Biochemist: The target is an orphan protein from Vibrionaceae, possibly just one domain of it: MGSAATVPEEMKLNVICRLEPGCLGPEGASKIDDFCQYILDEMNALNSGFISLAVVPRNDKSLPEMQFNMSGRKLTRDQAGKYLEKFDKSIDDFEGELEGKLEVLIDKFMGY

The starting binder is a nanobody, numbered sequentially rather than by an antibody scheme: EVQLVESGGGLVQAGGSLRLSCVASGITGSPFIMAWYRQPPGNERDWVATIIGGDTGYADSVKGRFTVSRDNAKNTLYLQMNSLEPEDTATYYCWDLDHQIWGQGTLVTVSS

Predicted structure:
């Protein structure tokens, strides 16, 4: 099962990453929608035949920053980890890669 | 070598019931995620139900009428189909995440 693995659409791991507007500084709330649009192409590099990633503003603080779904159901982080292991991926590495890409893109967007 | 073999299909009158089985052979341990799909004549495969560990999910069209379950000791996935309608006529397939394989299918025909 190589990097070209593809599963039926309903069997993809859906990852929802919710970004706190404060990551863009004191005016983050006014910028977060533009930022999420700005980063779409870079975040799409983390999609695959078995992962569907969405990065959205965290406007509802009761919702988690990271959420995993499959077939319309929430998965625990442990279940998402077991899923990714079938494709030779570590959930810790996936989250680390996502966080690292976001850090770079925030810097670029903010002009640092 | 892993195989999935569906059985239990047949001809049934509308309002009737059937129980499908999907026997997995050549596996070690219990499959993490399994699903049922169906392919109506002349159409694409549609998702029916997923079992994720002990949790289940269903397509809206079958919710309340179909129940997916499994017996890990027998490596068998079941689909109990009640209140069958002509629109349920299809070849039913099981799918296994661990090995990313399909069964060969079992035909269900629901007559009016």
């Amino acid at each position: 099962m190589g990097s070209a693995a593809t599963v039926p659409e309903e069997m993809k791991l859906n990852v929802i990453c919710r970004l706190e507007p404060g990551c863009l500084g004191p005016e983050g709330a006014s910028k977060i929608d533009d930022f999420c649009q700005y980063i779409l192409d870079e975040m799409n590099a983390l999609n695959s035949g078995f992962i569907s990633l969405a990065v959205v503003p965290r406007n509802d603080k009761s919702l988690p920053e990271m959420q995993f779904n499959m077939s319309g159901r929430k998965l625990t982080r442990d279940q998402a980890g077991k899923y990714l292991e079938k494709f030779d991926k570590s959930i810790d590495d996936f989250e680390g890669e996502l966080e690292g890409k976001l850090e770079v893109l925030i810097d670029k967007f903010m002009g640092y | 070598e892993v195989q999935l073999v569906e059985s239990g299909g047949g001809l049934v009158q509308a309002g009737g019931s059937l129980r499908l089985s999907c026997v997995a052979s050549g596996i070690t341990g219990s499959p993490f995620i399994m699903a049922w799909y169906r392919q109506p004549p002349g159409n694409e495969r549609d998702w029916v139900a997923t079992i994720i560990g002990g949790d289940t999910g269903y397509a809206d069209s079958v919710k309340g009428r179909f129940t997916v379950s499994r017996d890990n000791a027998k490596n068998t996935l079941y689909l109990q189909m009640n209140s069958l309608e002509p629109e349920d006529t299809a070849t039913y397939y099981c799918w296994d995440l661990d090995h990313q394989i399909w069964g060969q299918g079992t035909l269900v025909t629901v007559s009016s």

What does the site look like?

Structural biologist: Target helices supply E10, M11, Q79, K82, Y83, K86 and F87, and loops add V7, P8, M70, S71, R73 and L75. The nanobody meets this mix of greasy and polar groups with all three CDRs and framework residues Y37, W47 and W102. All structures and binding outcomes here are computational estimates, and none has been measured.

Biochemist: Q100 in CDR3 rests against target F87. Explain briefly how Q100->R changes binding.

Structural biologist: It leaves predicted binding about as is. Arginine keeps F87, reaches target V7 and hydrogen-bonds to the backbone of target K86. Those additions bring no clear gain, so the start remains the working design.

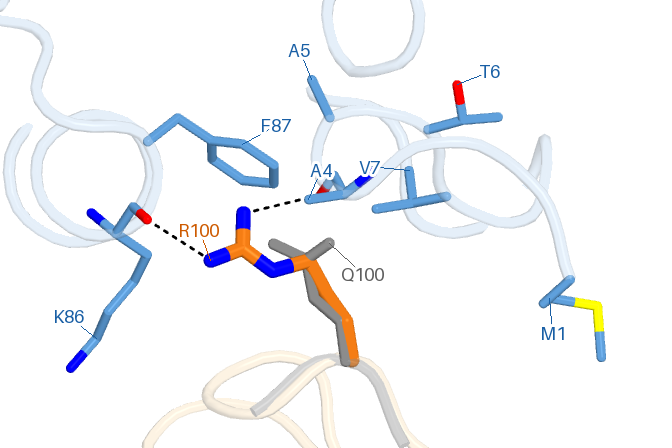
Q100->R near target V7, K86 and F87, with the old side chain gray, the new one orange and target residues blue. Only one of the repeated predictions is pictured each time, with dashes for its possible hydrogen bonds; only those that persist from model to model count as bonds in the text.

Biochemist: Next is F32->Y + D98->V + H99->F + Q100->V. F32 lies against target Q79, K82, Y83 and K86, D98 forms a salt bridge with K86, H99 has no stable partner, and Q100 touches target F87. Improvement or liability?

Structural biologist: A major liability in the prediction, with no reliable placement on the target. Valine cannot replace D98's charge pairing, which may contribute, but the mutations aren't separable.

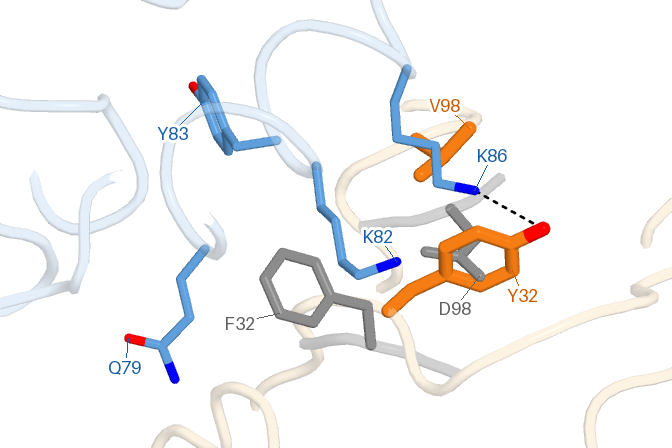
F32->Y and D98->V beside target Q79, K82, Y83 and K86.

Biochemist: T56 in CDR2 hydrogen-bonds to target R73 through its backbone. Which way does binding move with T56->Q?

Structural biologist: It is predicted to stay about flat. Glutamine makes the same bond, presumably because the side chain takes no part in it. The working design keeps threonine.

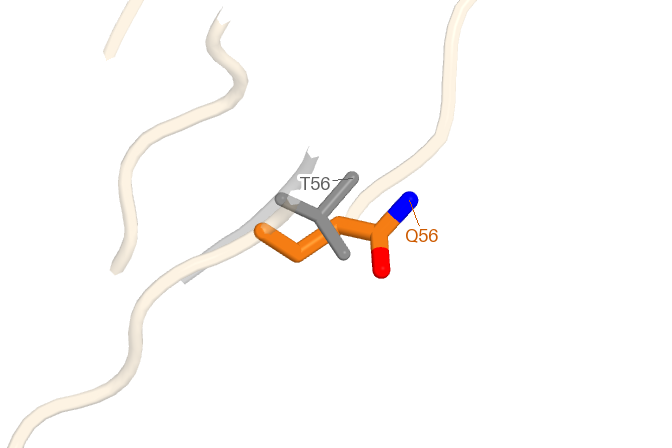
T56->Q, with no target residue near enough to be drawn.

Biochemist: I33 touches target M70, G57 grazes target R73, and D98 and Q100 meet target K86 and F87. What does I33->F + G57->D + D98->W + Q100->Y do?

Structural biologist: It badly erodes predicted binding, and the model finds no convincing arrangement. The added aromatic rings may crowd the interface, and the salt bridge loses its acid.

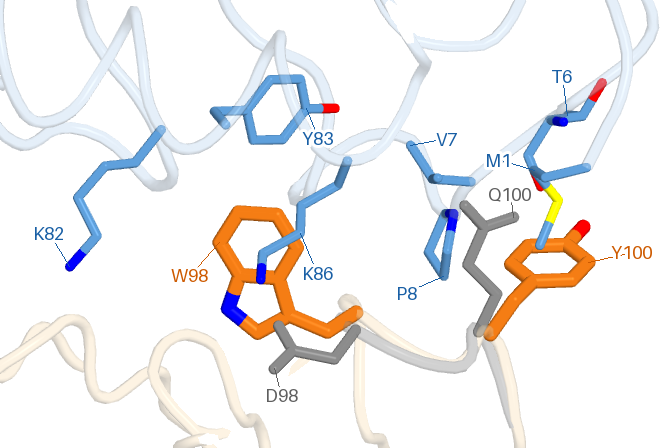
Q100->Y and D98->W in an overlay, with target V7, P8, Y83 and K86.

Biochemist: Does F32->L + I33->F + T50->D + I52->L help or hurt? F32 covers the target's Y83 helix and I33 its M70. T50 touches target M11 and hydrogen-bonds to S71, while I52 sits against target M70 and L75.

Structural biologist: It is expected to hurt greatly, and the docking becomes uncertain. Aspartate at 50 would put a charge beside greasy target M11, one plausible cost among several.

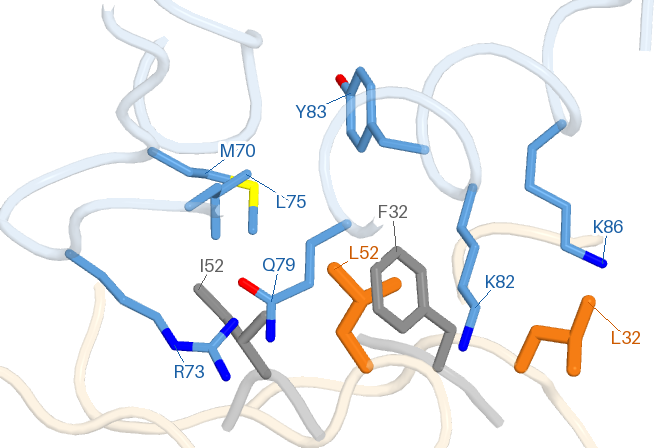
F32->L and I52->L near target M70, L75, Q79 and Y83.

Biochemist: Take those same residues, with the same starting contacts. Where does binding go with F32->Y + I33->V + T50->S + I52->T?

Structural biologist: Sharply downward in the prediction, again without a trustworthy complex. Each swap looks mild, but together they trim carbon and add hydroxyls along a largely hydrophobic surface, which may weaken the packing.

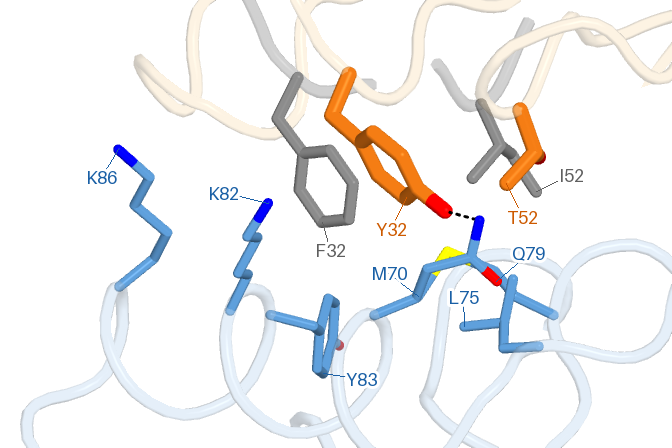
F32->Y and I52->T near target M70, L75, Q79 and Y83.

Biochemist: How does I33->L alone, at the contact with target M70, change binding?

Structural biologist: Predicted binding is much the same, so it isn't kept. Leucine still touches M70, and binder D55 gains a hydrogen bond to target Q79. However, T50 stops packing against target S71 and I52 leaves M70 and L75, so gains and losses may cancel.

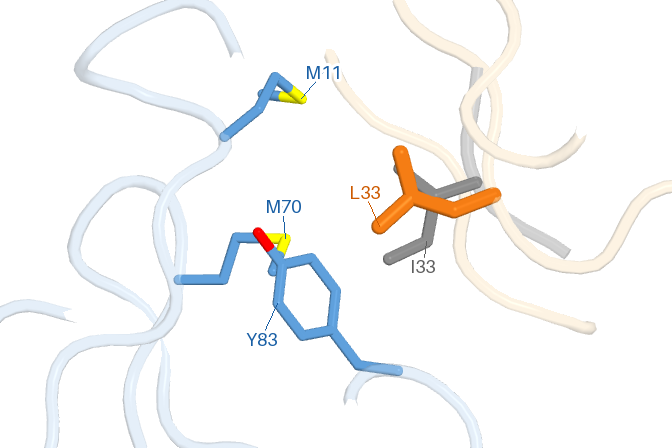
I33->L among target M11, M70 and Y83.

Biochemist: L97 in CDR3 leans on the target's aromatic Y83 and F87. Is L97->N an improvement or a liability?

Structural biologist: It improves predicted binding and enters the working design. Asparagine trades those rings for target M11. Meanwhile binder I33 reaches target Y83, Y37 reaches M11, and D55 hydrogen-bonds to Q79. I infer that the more compact side chain lets the surrounding interface settle better, outweighing a lost hydrophobic contact.

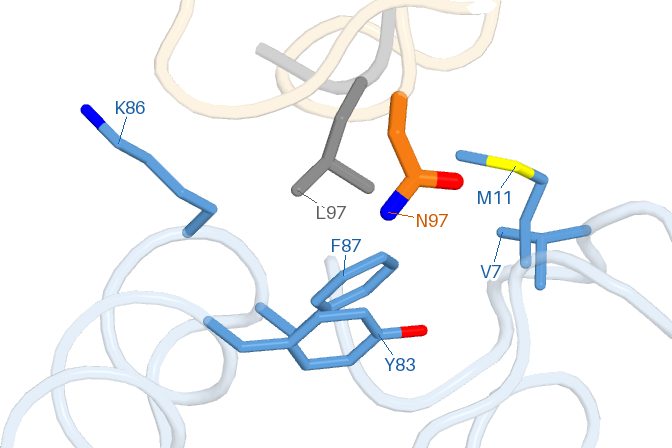
L97->N among target V7, M11, Y83, K86 and F87.

Biochemist: In that design, I52 contacts target M70 and L75, T56 bonds to R73, W95 covers V7, P8 and M11, and N97 also touches M11. Which direction with I52->V + T56->D + W95->H + N97->K?

Structural biologist: Steeply downward, as modelled. The nanobody sits differently: V52 only brushes target Q37, K97 skims target I16 and S52, and D56 and H95 have no lasting partners. Shrinking the tryptophan and adding a charge beside target M11 could both disfavor the original site.

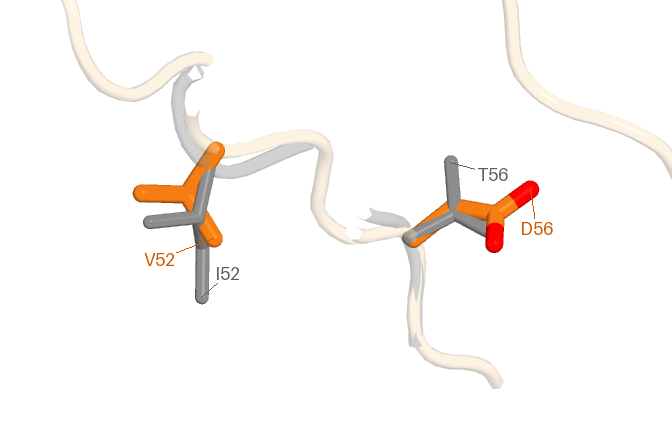
I52->V and T56->D in an overlay, with no target residue near enough to be drawn.

Biochemist: Explain the effect of I33->V + I52->L + G57->S + Q100->R. At present I33 touches target M70 and Y83, I52 meets M70 and L75, G57 grazes R73, and Q100 lies against A5 and F87.

Structural biologist: It boosts predicted binding, and all four carry into the working design. V33 keeps target M70 but not Y83, L52 adds Q79, S57 hydrogen-bonds to the backbone of S71, and R100 adds V7. Binder Y37 loses target M11. Serine supplies a hydroxyl that glycine lacks, and leucine may fit its patch better, but no single mutation can take the credit. Q100->R alone was neutral in the starting design.

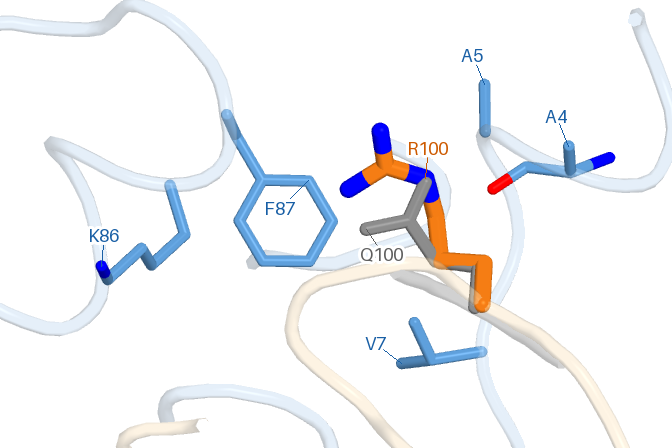
Q100->R beside target A4, A5, V7, K86 and F87.

Biochemist: F32 now covers target Q79, K82 and Y83, T50 meets M11 and S71, L52 meets M70, L75 and Q79, and N97 touches M11. Does F32->L + T50->E + L52->S + N97->Y improve binding?

Structural biologist: No, it's a predicted liability. The binder shifts, with L32 against target N14 and S52 through A54, and Y97 against target V56 and P57. Binder S52 hydrogen-bonds to target R18, and E50 just reaches target N59. Losing the ring at 32 and the greasy side chain at 52 may loosen the original fit.

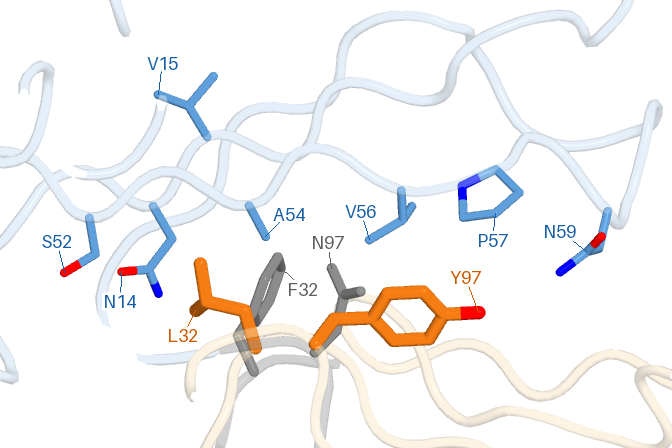
F32->L and N97->Y in an overlay, with target N14, S52, A54, V56 and P57.

Biochemist: T56 still makes its backbone bond to target R73. Which way with T56->S?

Structural biologist: Essentially nowhere, by prediction, and threonine stays. Serine preserves the bond just as glutamine did, which suggests some tolerance for uncharged polar side chains here.

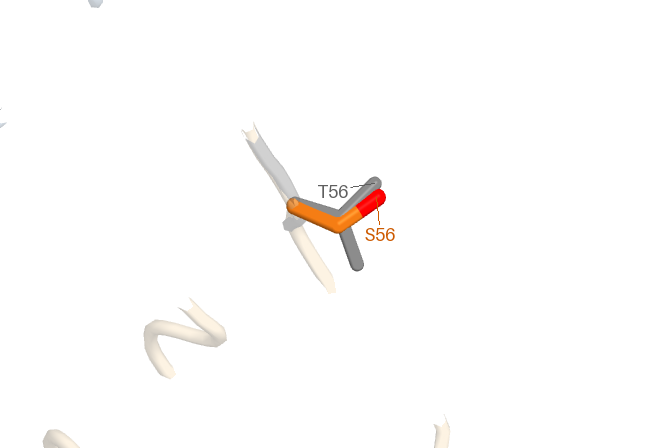
T56->S, with no target residue near enough to be drawn.

Biochemist: F32 sits on the target's Y83 helix, A35 touches M11, S57 bonds to the S71 backbone, and D98 pairs with K86. How does F32->M + A35->W + S57->N + D98->W change things?

Structural biologist: Computed binding erodes severely, and no dependable binding mode emerges. Tryptophan probably needs far more room than alanine's place against target M11 offers, and the salt bridge is removed as well.

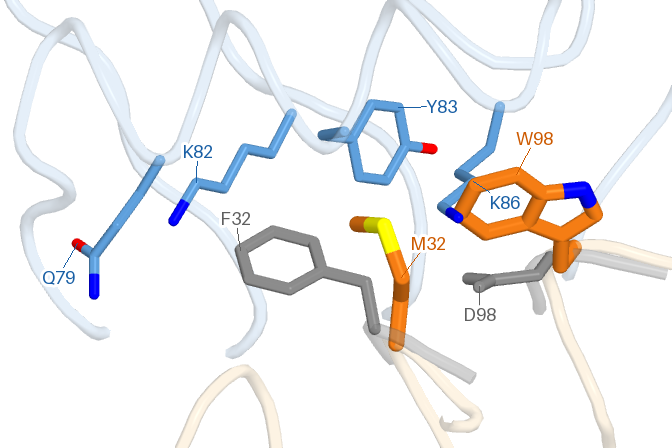
D98->W and F32->M in an overlay, with target Q79, K82, Y83 and K86.

Biochemist: Is V33->H + T56->D + S57->K + D98->P a help or a liability? The current residues engage target M70, R73, S71 and K86, respectively.

Structural biologist: A serious predicted liability. The nanobody relocates, with H33 grazing target L40, and D56 and K57 finding no consistent contact. P98 lies against target A54 and V56 and makes a backbone hydrogen bond to N14. Lysine near target R73 could be repelled, and proline may bend CDR3 as well as removing its acid.

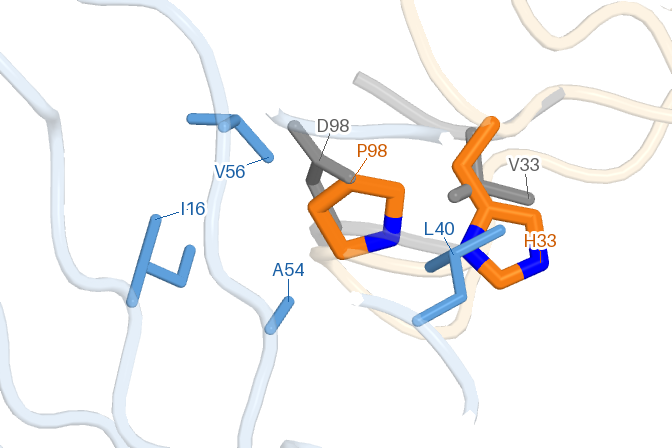
D98->P and V33->H in an overlay, with target I16, L40, A54 and V56.

Biochemist: A35 touches target M11, L52 meets M70, L75 and Q79, T56 bonds to R73, and R100 spans A5, V7 and F87. Where does A35->V + L52->F + T56->A + R100->K take binding?

Structural biologist: Far downward in the model, which cannot place the binder with confidence. Extra bulk at 35 and 52 might overfill snug spaces, though the contacts don't settle the cause.

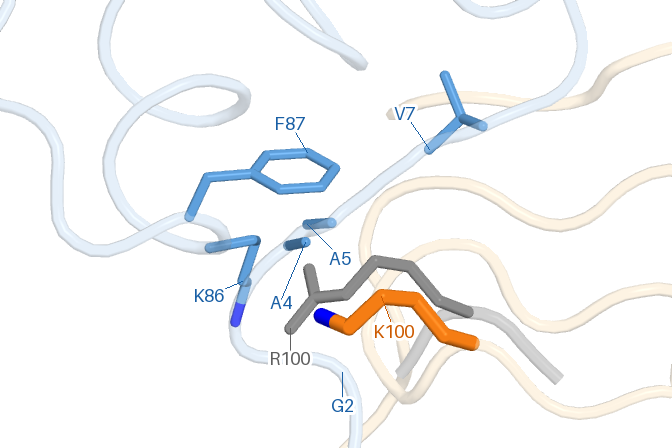
R100->K near target A5, V7, K86 and F87.

Biochemist: W95 in CDR3 lies across target V7, P8 and M11. Explain what W95->S does.

Structural biologist: It erodes predicted binding drastically, leaving no credible complex. Here a single mutation is responsible. The broad indole ring probably anchors this hydrophobic patch, which serine is too small and polar to cover.

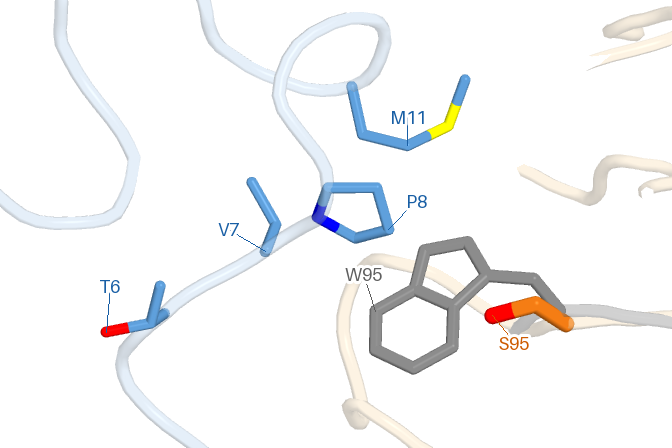
W95->S in an overlay, with target T6, V7, P8 and M11.

Biochemist: Which design comes out best overall?

Structural biologist: The one carrying I33->V + I52->L + G57->S + L97->N + Q100->R. It has a confidently modelled interface and is predicted to bind far better than the start: EVQLVESGGGLVQAGGSLRLSCVASGITGSPFVMAWYRQPPGNERDWVATILGGDTSYADSVKGRFTVSRDNAKNTLYLQMNSLEPEDTATYYCWDNDHRIWGQGTLVTVSS

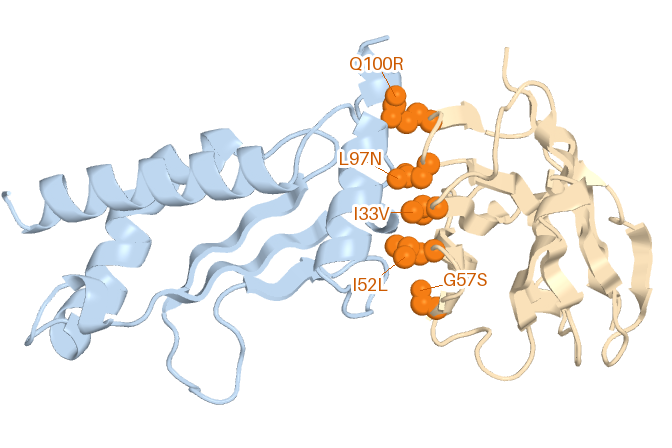
The final complex, with the target pale blue, the binder pale orange and side chains that differ from the start as orange spheres.

Biochemist: So what does this target want from a binder?

Structural biologist: The predictions favor a large aromatic at 95 over target V7, P8 and M11, and compact asparagine over leucine at 97. Those preferences rest on single mutations, as does the tolerance for glutamine or serine at 56 and for either glutamine or arginine at 100.

The remaining evidence comes mostly from combinations and modelled contacts. It favors F32 against target Y83, a small residue at 35 beside M11, and aliphatic side chains at 33 and 52 on the M70 and L75 patch. Polar partners complete the interface: binder Y37 with target E10, T50 and S57 with S71, D55 with R73 and Q79, and D98 with K86.

The predictions argue against shrinking W95, and against combinations that enlarge A35, put an acid at 50 or remove the acid at 98. Every step that alters F32 also fares worse, though always alongside other mutations.